Student: What surface does this minibinder cover on its target, the bacterial Metanogen output domain-containing protein? Here are the sequences.

Target: MSKRHKVQWLVDLLKGVQGHIDEKKLAELLEERGRACIGASYIQKAKDAAKGAKDTEEFLDNFEKVYPMLHREGDKVYVVYPECYCPGMKGFKGEVPYSYCYCSVGWVKEMFEQALKRPIEVELEASVLRGDDACRLRVLL

Starting binder: KKLTKKNIDKEFENLKKEAKKINKDLKEFKKNGFKDKKSPEFKKLVKALEKFIDKALKILKFMEKNDDYDDDDLLFISLHLKIMKLYNEEIVS

Predicted complex (target, then binder):
């Protein structure tokens, strides 16, 4: 089954269940999908940035050189996307429920966790699917 | 019904049609706020969800036993199964 067809089927399901199931539990399931979707090249870039780093600050110094979506605002770390880059969403023209954005949370969690070898919390602060200017994910390091 | 490599695509398409019907029924009940969980219509919806879950589990088990299916297909079915289980738990509680 094509990725576009799988995306349409999931979108239809979410439209039916949104508002009637626990959003936290739904988000966790969608994060699981996002963890499977992250490209190996992004994971490798994060791993390379961590490989020679003494601490989190040095990791971030290294990673921002190769990952332009990384934004640092004082002590806070963000991943910022100008649009949704989920596989299968490119060129998708239907209305998409906000809950679908939790795939991006899973994507970012997997990238950082593979590099840092510990659980990483990520929060979705802004989403283009909600009408914001960009997708903005807070990474708690 | 026994799943085979010859019928799995058809059974998956049937599962998709069942999901579409469930989604339509969910929208109708959501519009009315699920106001009568004892109604014949609500009981039919719950039975359709249970049937979907059973079929999805059988398809997932078939795919797990066969090397011809990639992890994306397994994750897709597993995700849908988990979402439908979560929804069923919420609406019958």
């Amino acid at each position: 089954m094509s990725k576009r067809h799988k995306v349409q089927w999931l979108v239809d399901l979410l439209k039916g269940v949104q508002g009637h199931i626990d959003e936290k539990k739904l988000a966790e399931l969608l994060e699981e999908r996002g963890r499977a979707c992250i490209g190996a090249s992004y994971i490798q870039k994060a791993k390379d940035a961590a490989k020679g780093a003494k601490d989190t600050e040095e990791f971030l110094d290294n990673f921002e050189k190769v990952y332009p979506m990384l934004h640092r605002e004082g002590d806070k770390v963000y991943v910022v996307y100008p649009e949704c880059y989920c596989p299968g969403m490119k060129g998708f023209k239907g209305e998409v429920p906000y809950s679908y954005c939790y795939c991006s949370v899973g994507w970012v969690k997997e990238m950082f966790e593979q590099a840092l070898k510990r659980p990483i919390e990520v929060e979705l602060e802004a989403s283009v699917l909600r009408g914001d200017d960009a997708c903005r994910l807070r990474v708690l390091l | 019904k026994k799943l085979t490599k010859k019928n799995i695509d058809k059974e998956f398409e049937n599962l998709k049609k069942e999901a579409k019907k469930i989604n339509k029924d969910l929208k109708e009940f959501k519009k009315n706020g699920f106001k009568d969980k004892k109604s014949p219509e609500f009981k039919k919806l719950v039975k359709a969800l249970e049937k979907f879950i059973d079929k999805a589990l059988k398809i997932l088990k078939f795919m797990e036993k066969n090397d011809d299916y990639d992890d994306d297909d397994l994750l897709f079915i597993s995700l849908h199964l988990k979402i439908m289980k979560l929804y069923n738990e919420e609406i019958v509680s």

Tutor: It covers a mostly helical patch near the target's N-terminus, where leucines and a tryptophan lie among charged residues, using its own first and third helices. All the structures and binding outcomes we discuss are computed predictions, not measurements.

Student: The first round swaps binder phenylalanine 76 to tyrosine and glutamate 90 to glycine, both in helix 3. Phe76 rests against target Met1, Lys6 and Trp9, and Glu90 against target Ile21. Is binding enhanced?

Tutor: No, it is predicted to be diminished. The variant has no reliable placement, so contacts can't explain why. A buried hydroxyl or a helix loosened by glycine could be responsible.

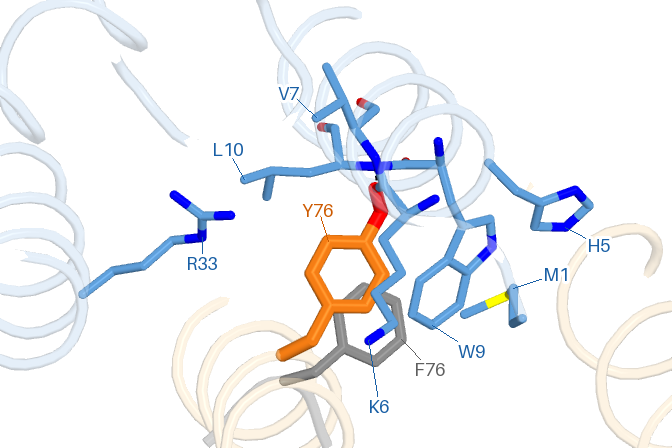
Phenylalanine 76 to tyrosine, with the old side chain gray, the new one orange, and target residues including Met1, Lys6 and Trp9 blue. Dashes in these pictures mark polar contacts in a single prediction; the description keeps to bonds found in a majority of the models.

Student: Next come phenylalanine 12 to methionine, in helix 1, and glutamate 90 to tryptophan. The originals touch target Met1 and Ile21 respectively. Would this be preferred over the running best?

Tutor: No, the starting design is expected to bind better. How the variant docks is uncertain, and neither swap can be blamed alone.

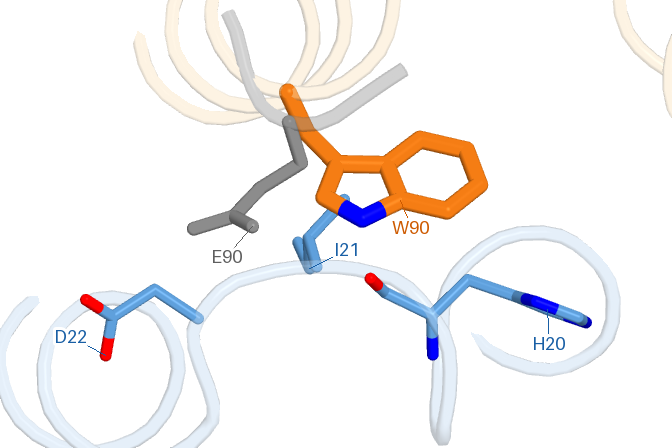
Glutamate 90 to tryptophan, beside target His20, Ile21 and Asp22.

Student: What about lysine 30 to threonine with glutamate 90 to serine? Lys30, in helix 1, touches target His20 and hydrogen-bonds to the target's Gln18 backbone, while Glu90 meets target Ile21. Does this bind more tightly?

Tutor: Yes, more tightly in the prediction, making it the running best. Thr30 keeps the His20 contact, while Ser90 touches Ile21 and hydrogen-bonds to the His20 backbone. Binder Leu26 loses target Gly16. Short polar side chains may fit this target loop better, though their contributions aren't separated.

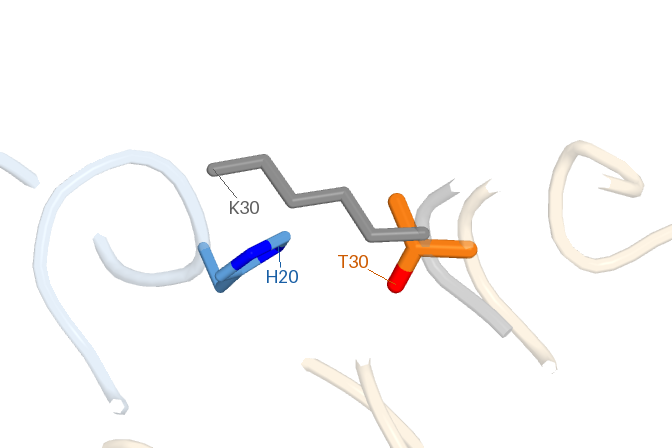
Lysine 30 to threonine near target His20, with the old binder laid onto the new pose.

Student: Helix 3 now takes leucine 75 to tyrosine and isoleucine 83 to phenylalanine. Leu75 grazes target Ala36, and Ile83 sits against target Leu13 and Leu26. Upgrade or downgrade?

Tutor: A large predicted downgrade, with no dependable bound arrangement. One or both rings may be too bulky to fit between the helices.

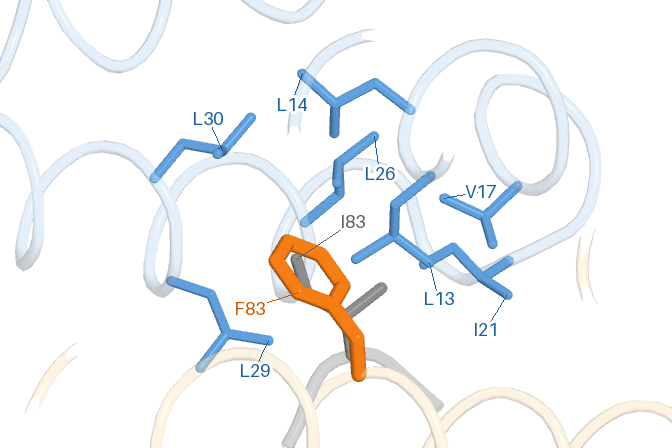
Isoleucine 83 to phenylalanine, among target Leu13, Val17 and Leu26.

Student: Binder Asn23, in helix 1, only brushes target Asp12, Leu13 and Gly16. Is binding enhanced by asparagine 23 to lysine?

Tutor: No, modelled binding is diminished, and the placement is unclear. Despite the nearby aspartate, a charge may be unwelcome so close to Leu13.

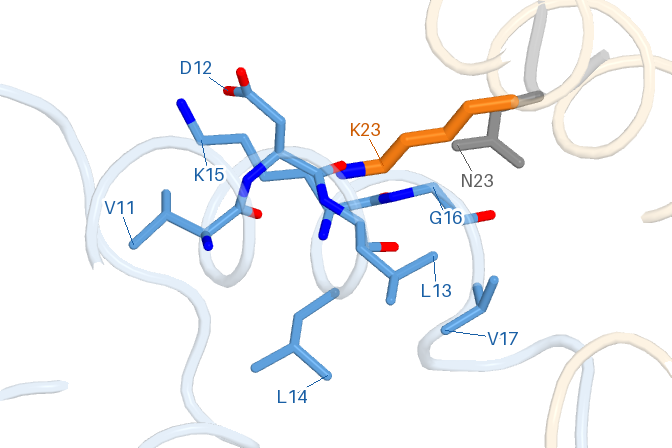
Asparagine 23 to lysine near target Asp12, Leu13 and Gly16, with the variant laid onto the earlier design's pose.

Student: Then come lysine 20 to glutamate and aspartate 73 to tyrosine. Lys20, in helix 1, hardly reaches target Asp12; Asp73, in helix 3, forms a salt bridge with target Lys6. Would this variant be preferred?

Tutor: No, the running best is predicted to bind better. No trustworthy complex emerges. Tyrosine can't form that salt bridge, which is a plausible cost, but the charge reversal could matter too.

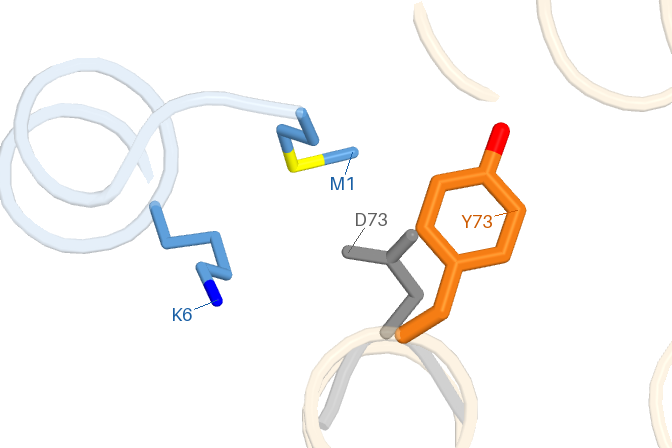
Aspartate 73 to tyrosine, beside target Met1 and Lys6.

Student: Binder Tyr87, in helix 3, lies against target Val17, His20 and Ile21. Does tyrosine 87 to leucine give tighter binding?

Tutor: Yes, tighter as computed, and the swap is carried forward. Leu87 contacts Ile21, and binder Asn23 gains a hydrogen bond to the target's Asp12 backbone. Leucine touches less here, so perhaps its smaller size lets the helices settle better.

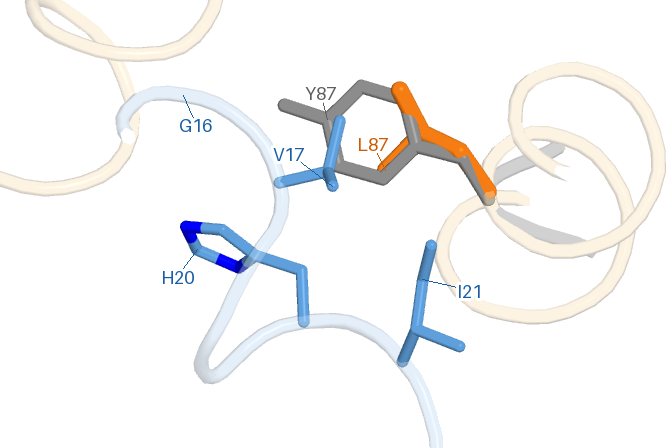
Tyrosine 87 to leucine, near target Val17, His20 and Ile21.

Student: In helix 1, take phenylalanine 12 to asparagine and leucine 15 to phenylalanine. Phe12 contacts target Met1 and Trp9, and Leu15 skims that tryptophan. Is that an upgrade or a downgrade?

Tutor: A steep downgrade in predicted binding. Asn12 makes no lasting contact, and Phe15 still only skims Trp9. Binder Ser90 gains contact with target Ile21, but binder Asn23, Leu26 and Asp72 lose their links to target Asp12, His20 and Lys6 respectively. Losing nonpolar cover over Trp9 may contribute.

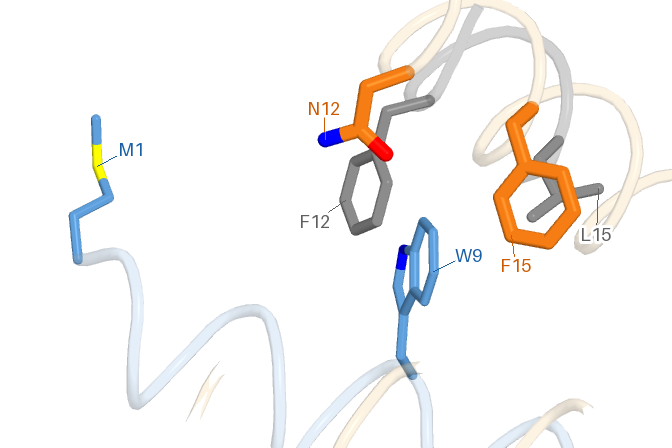
Phenylalanine 12 to asparagine and leucine 15 to phenylalanine, beside target Met1 and Trp9.

Student: Binder Asn23 currently hydrogen-bonds to the target's Asp12 backbone and touches its Gly16. Does asparagine 23 to phenylalanine enhance binding?

Tutor: Yes, predicted binding is enhanced, giving a new running best. Phe23 spreads over target Leu13, Gly16 and Val17, and binder Ser90 picks up target Ile21. Glycine's lack of a side chain probably leaves a hollow for the ring, and filling it seems worth more than the hydrogen bond.

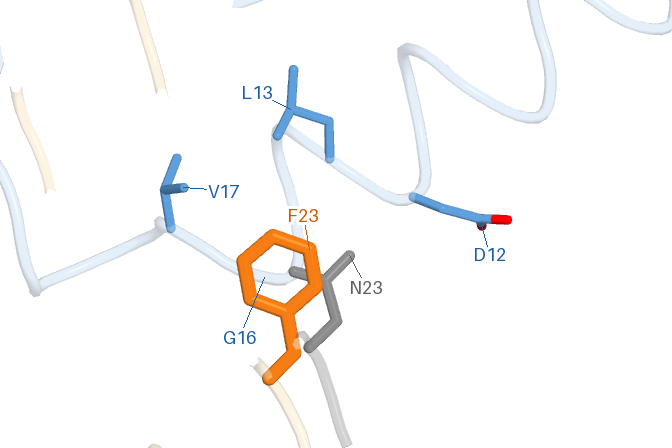
Asparagine 23 to phenylalanine, by target Asp12, Leu13, Gly16 and Val17.

Student: Would phenylalanine 76 to isoleucine be preferred? That binder ring still rests on target Met1, Lys6 and Trp9.

Tutor: No, neither is expected to bind better, so Phe76 stays. Ile76 contacts target Trp9 and Leu10. Binder Asp70 gains a salt bridge to target Lys6, and binder His80 a hydrogen bond to Trp9, which may offset the missing ring.

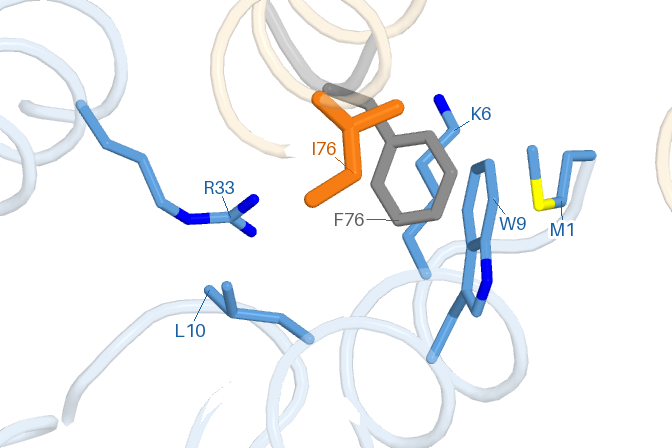
Phenylalanine 76 to isoleucine, among target Met1, Lys6, Trp9 and Leu10.

Student: Binder Leu86, in helix 3, meets target Ile21 and Lys25. Does the leucine 86 to tyrosine variant bind more tightly?

Tutor: No, about as tightly in the prediction, and leucine remains. Tyr86 adds target Asp22, but binder Ser90 loses its hold on target His20 and Ile21, so the changes may cancel.

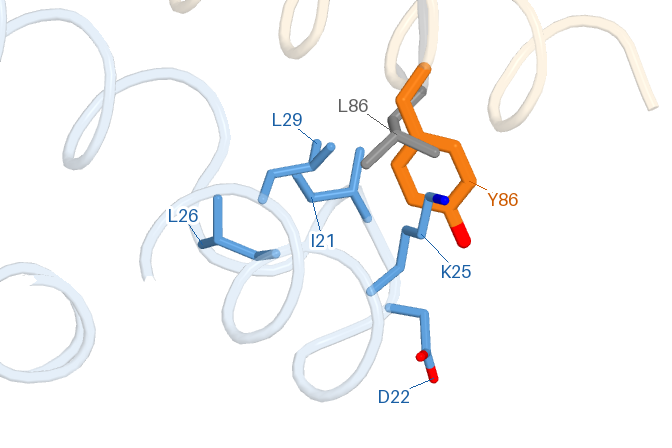
Leucine 86 to tyrosine, near target Ile21, Asp22 and Lys25.

Student: Midway along helix 3 come leucine 79 to phenylalanine and isoleucine 83 to valine. Leu79 touches target Leu10, Leu29, Leu30 and Arg33; Ile83 touches target Leu13, Val17 and Leu26. Upgrade or downgrade?

Tutor: A predicted upgrade, and both swaps are kept. Phe79 retains leucine's partners and adds target Leu13 and Leu14. Val83 gives up target Leu26, and binder Ser90 loses its hydrogen bond. The ring seems to fill the leucine-lined groove more fully, with valine possibly making room, though the credit belongs to the pair.

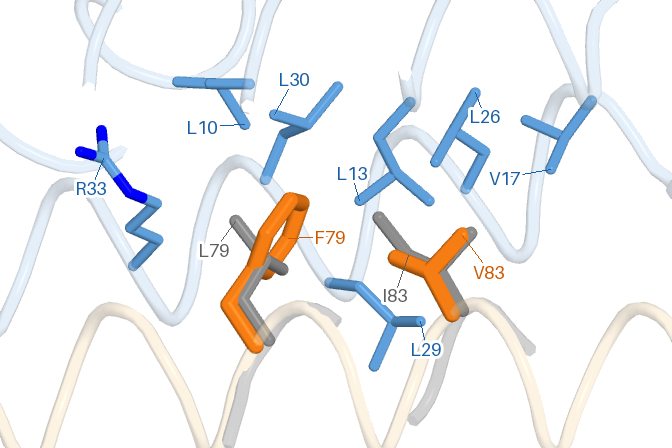
Leucine 79 to phenylalanine and isoleucine 83 to valine, among target Leu10, Leu13, Val17 and Leu29.

Student: Helix 1 gets glutamate 13 to arginine and lysine 16 to glutamine. Glu13 has no stable partner on the target, while Lys16 leans on target Trp9. Is binding enhanced?

Tutor: No, computed binding is essentially unaltered, and neither swap is kept. Arg13 finds no partner either, and Gln16 still leans on Trp9, suggesting that contact needs no positive charge.

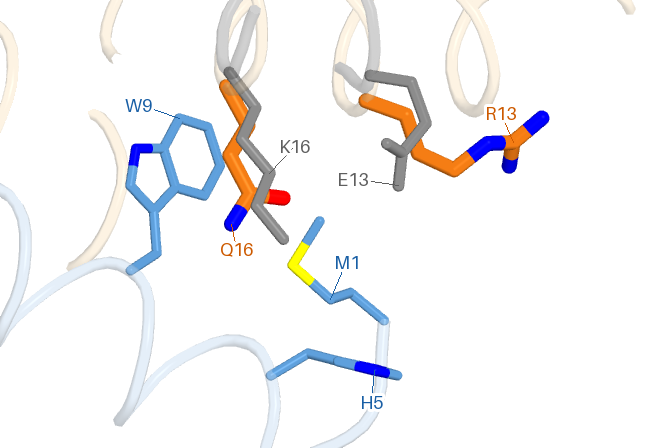
Glutamate 13 to arginine and lysine 16 to glutamine, with target Met1, His5 and Trp9.

Student: What of lysine 82 to asparagine with leucine 86 to phenylalanine, in helix 3? Lys82 lies on target Leu29 and forms a salt bridge with target Glu32; Leu86 meets target Ile21 and Lys25. Would this be preferred?

Tutor: No, the running best binds better as modelled. Phe86 keeps the same partners, but Asn82 has no persistent contact, so losing lysine's reach and charge is the likelier cause.

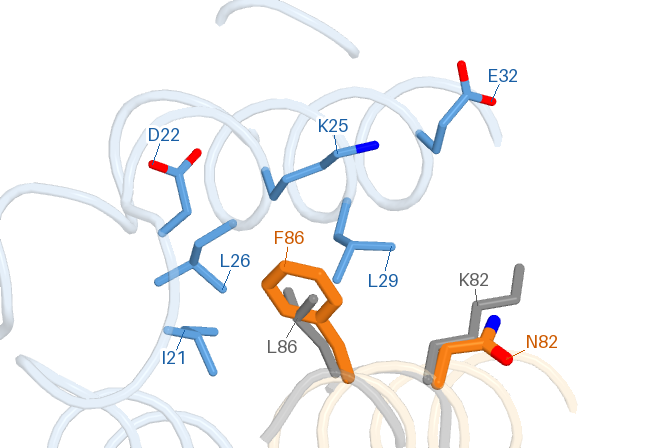
Lysine 82 to asparagine and leucine 86 to phenylalanine, near target Ile21, Lys25, Leu29 and Glu32.

Student: Binder Phe79 touches target Leu10, Leu13, Leu14, Leu29, Leu30 and Arg33. Does phenylalanine 79 to isoleucine tighten binding?

Tutor: No, the variant is predicted to bind less tightly. Ile79 keeps only Leu29 and Arg33, although binder Ser90 regains its hydrogen bond. The shorter, branched side chain apparently leaves the groove underfilled.

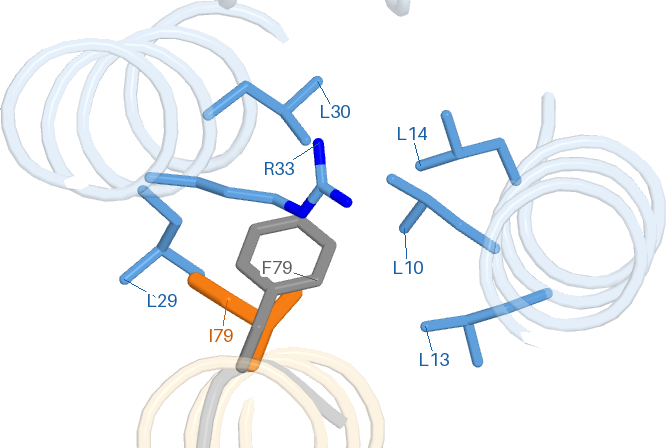
Phenylalanine 79 to isoleucine, among target Leu10, Leu13, Leu14, Leu29 and Arg33.

Student: Next are leucine 75 to tryptophan and lysine 82 to tyrosine. Leu75 now contacts target Arg33 and Ala36, and Lys82 holds target Leu29 and Glu32. Is this an upgrade or a downgrade?

Tutor: A computed downgrade. Trp75 contacts target Leu10 and Arg33, while Tyr82 just grazes Leu29. Nearby contacts shift: binder Phe79 trades target Arg33 for target Leu26, and binder Asp72 pairs with that arginine. Losing the Glu32 salt bridge may again matter, but that swap isn't isolated.

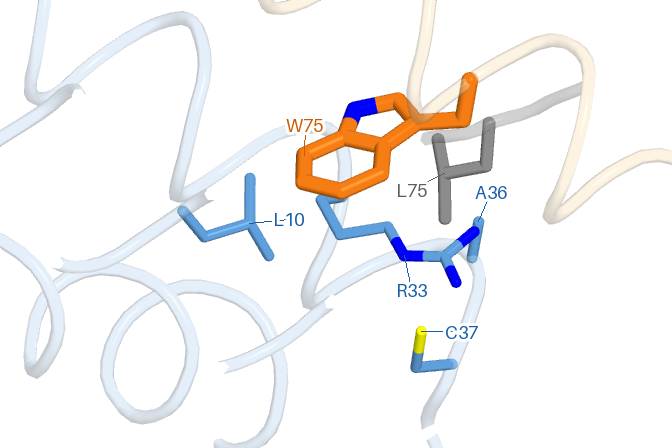
Leucine 75 to tryptophan, beside target Leu10, Arg33 and Ala36.

Student: With binder Phe79 seated among the target's leucines and Arg33, is binding enhanced by phenylalanine 79 to tyrosine?

Tutor: No, it is greatly diminished in the prediction. Tyr79 touches target Leu29, Glu32 and Arg33, losing the other leucines. Burying a hydroxyl without a partner is costly, which probably drives the ring toward the polar rim.

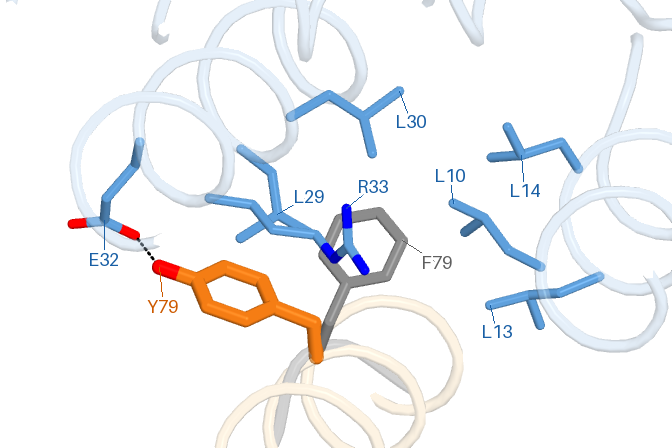
Phenylalanine 79 to tyrosine, among target Leu10, Leu13, Leu29, Glu32 and Arg33.

Student: The binder's own Leu26, in helix 1, touches target His20. Would leucine 26 to valine be preferred?

Tutor: No, neither is predicted to bind better, so leucine stays. Val26 still reaches His20, and binder Ser90 regains its bond to that residue's backbone. Either side chain seems adequate here.

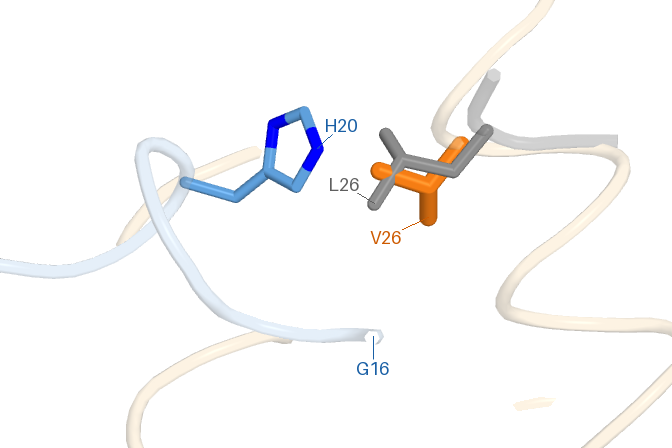
Leucine 26 to valine, near target Gly16 and His20.

Student: Which design comes out best overall?

Tutor: The one carrying Phe23, Thr30, Phe79, Val83, Leu87 and Ser90. It is predicted to bind far better than the start, with a confidently modelled interface.

Its sequence is: KKLTKKNIDKEFENLKKEAKKIFKDLKEFTKNGFKDKKSPEFKKLVKALEKFIDKALKILKFMEKNDDYDDDDLLFISFHLKVMKLLNESIVS

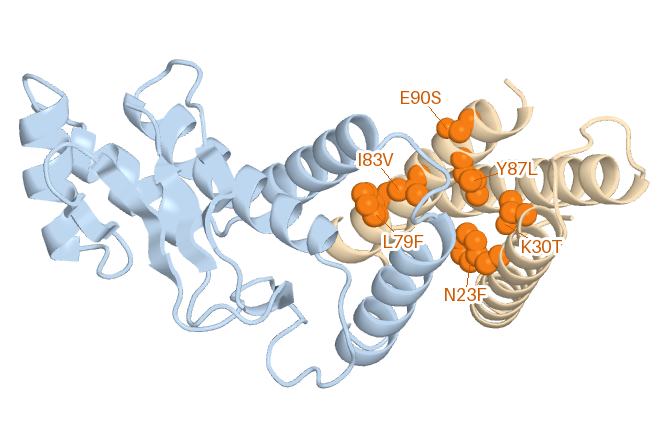
The whole final complex, with the target pale blue, the binder pale orange, and side chains that differ from the start as orange spheres.

Student: So what does this target want from a binder?

Tutor: The predictions favor a nonpolar center with carefully matched sizes. That means phenylalanine at binder position 79 in the leucine groove, a compact valine beside it at 83, and another phenylalanine at 23 over target Gly16. Near the target's His20 and Ile21, they favor leucine at 87 and the small polar pair Thr30 and Ser90.

They also support keeping nonpolar cover on target Trp9 from binder positions 12 and 76, along with salt bridges from binder Asp73 and Lys82 to target Lys6 and Glu32, though that evidence comes mostly from paired swaps. They disfavor lysine at binder position 23, aromatic rings at 75 and 83 together, and isoleucine or especially tyrosine at 79.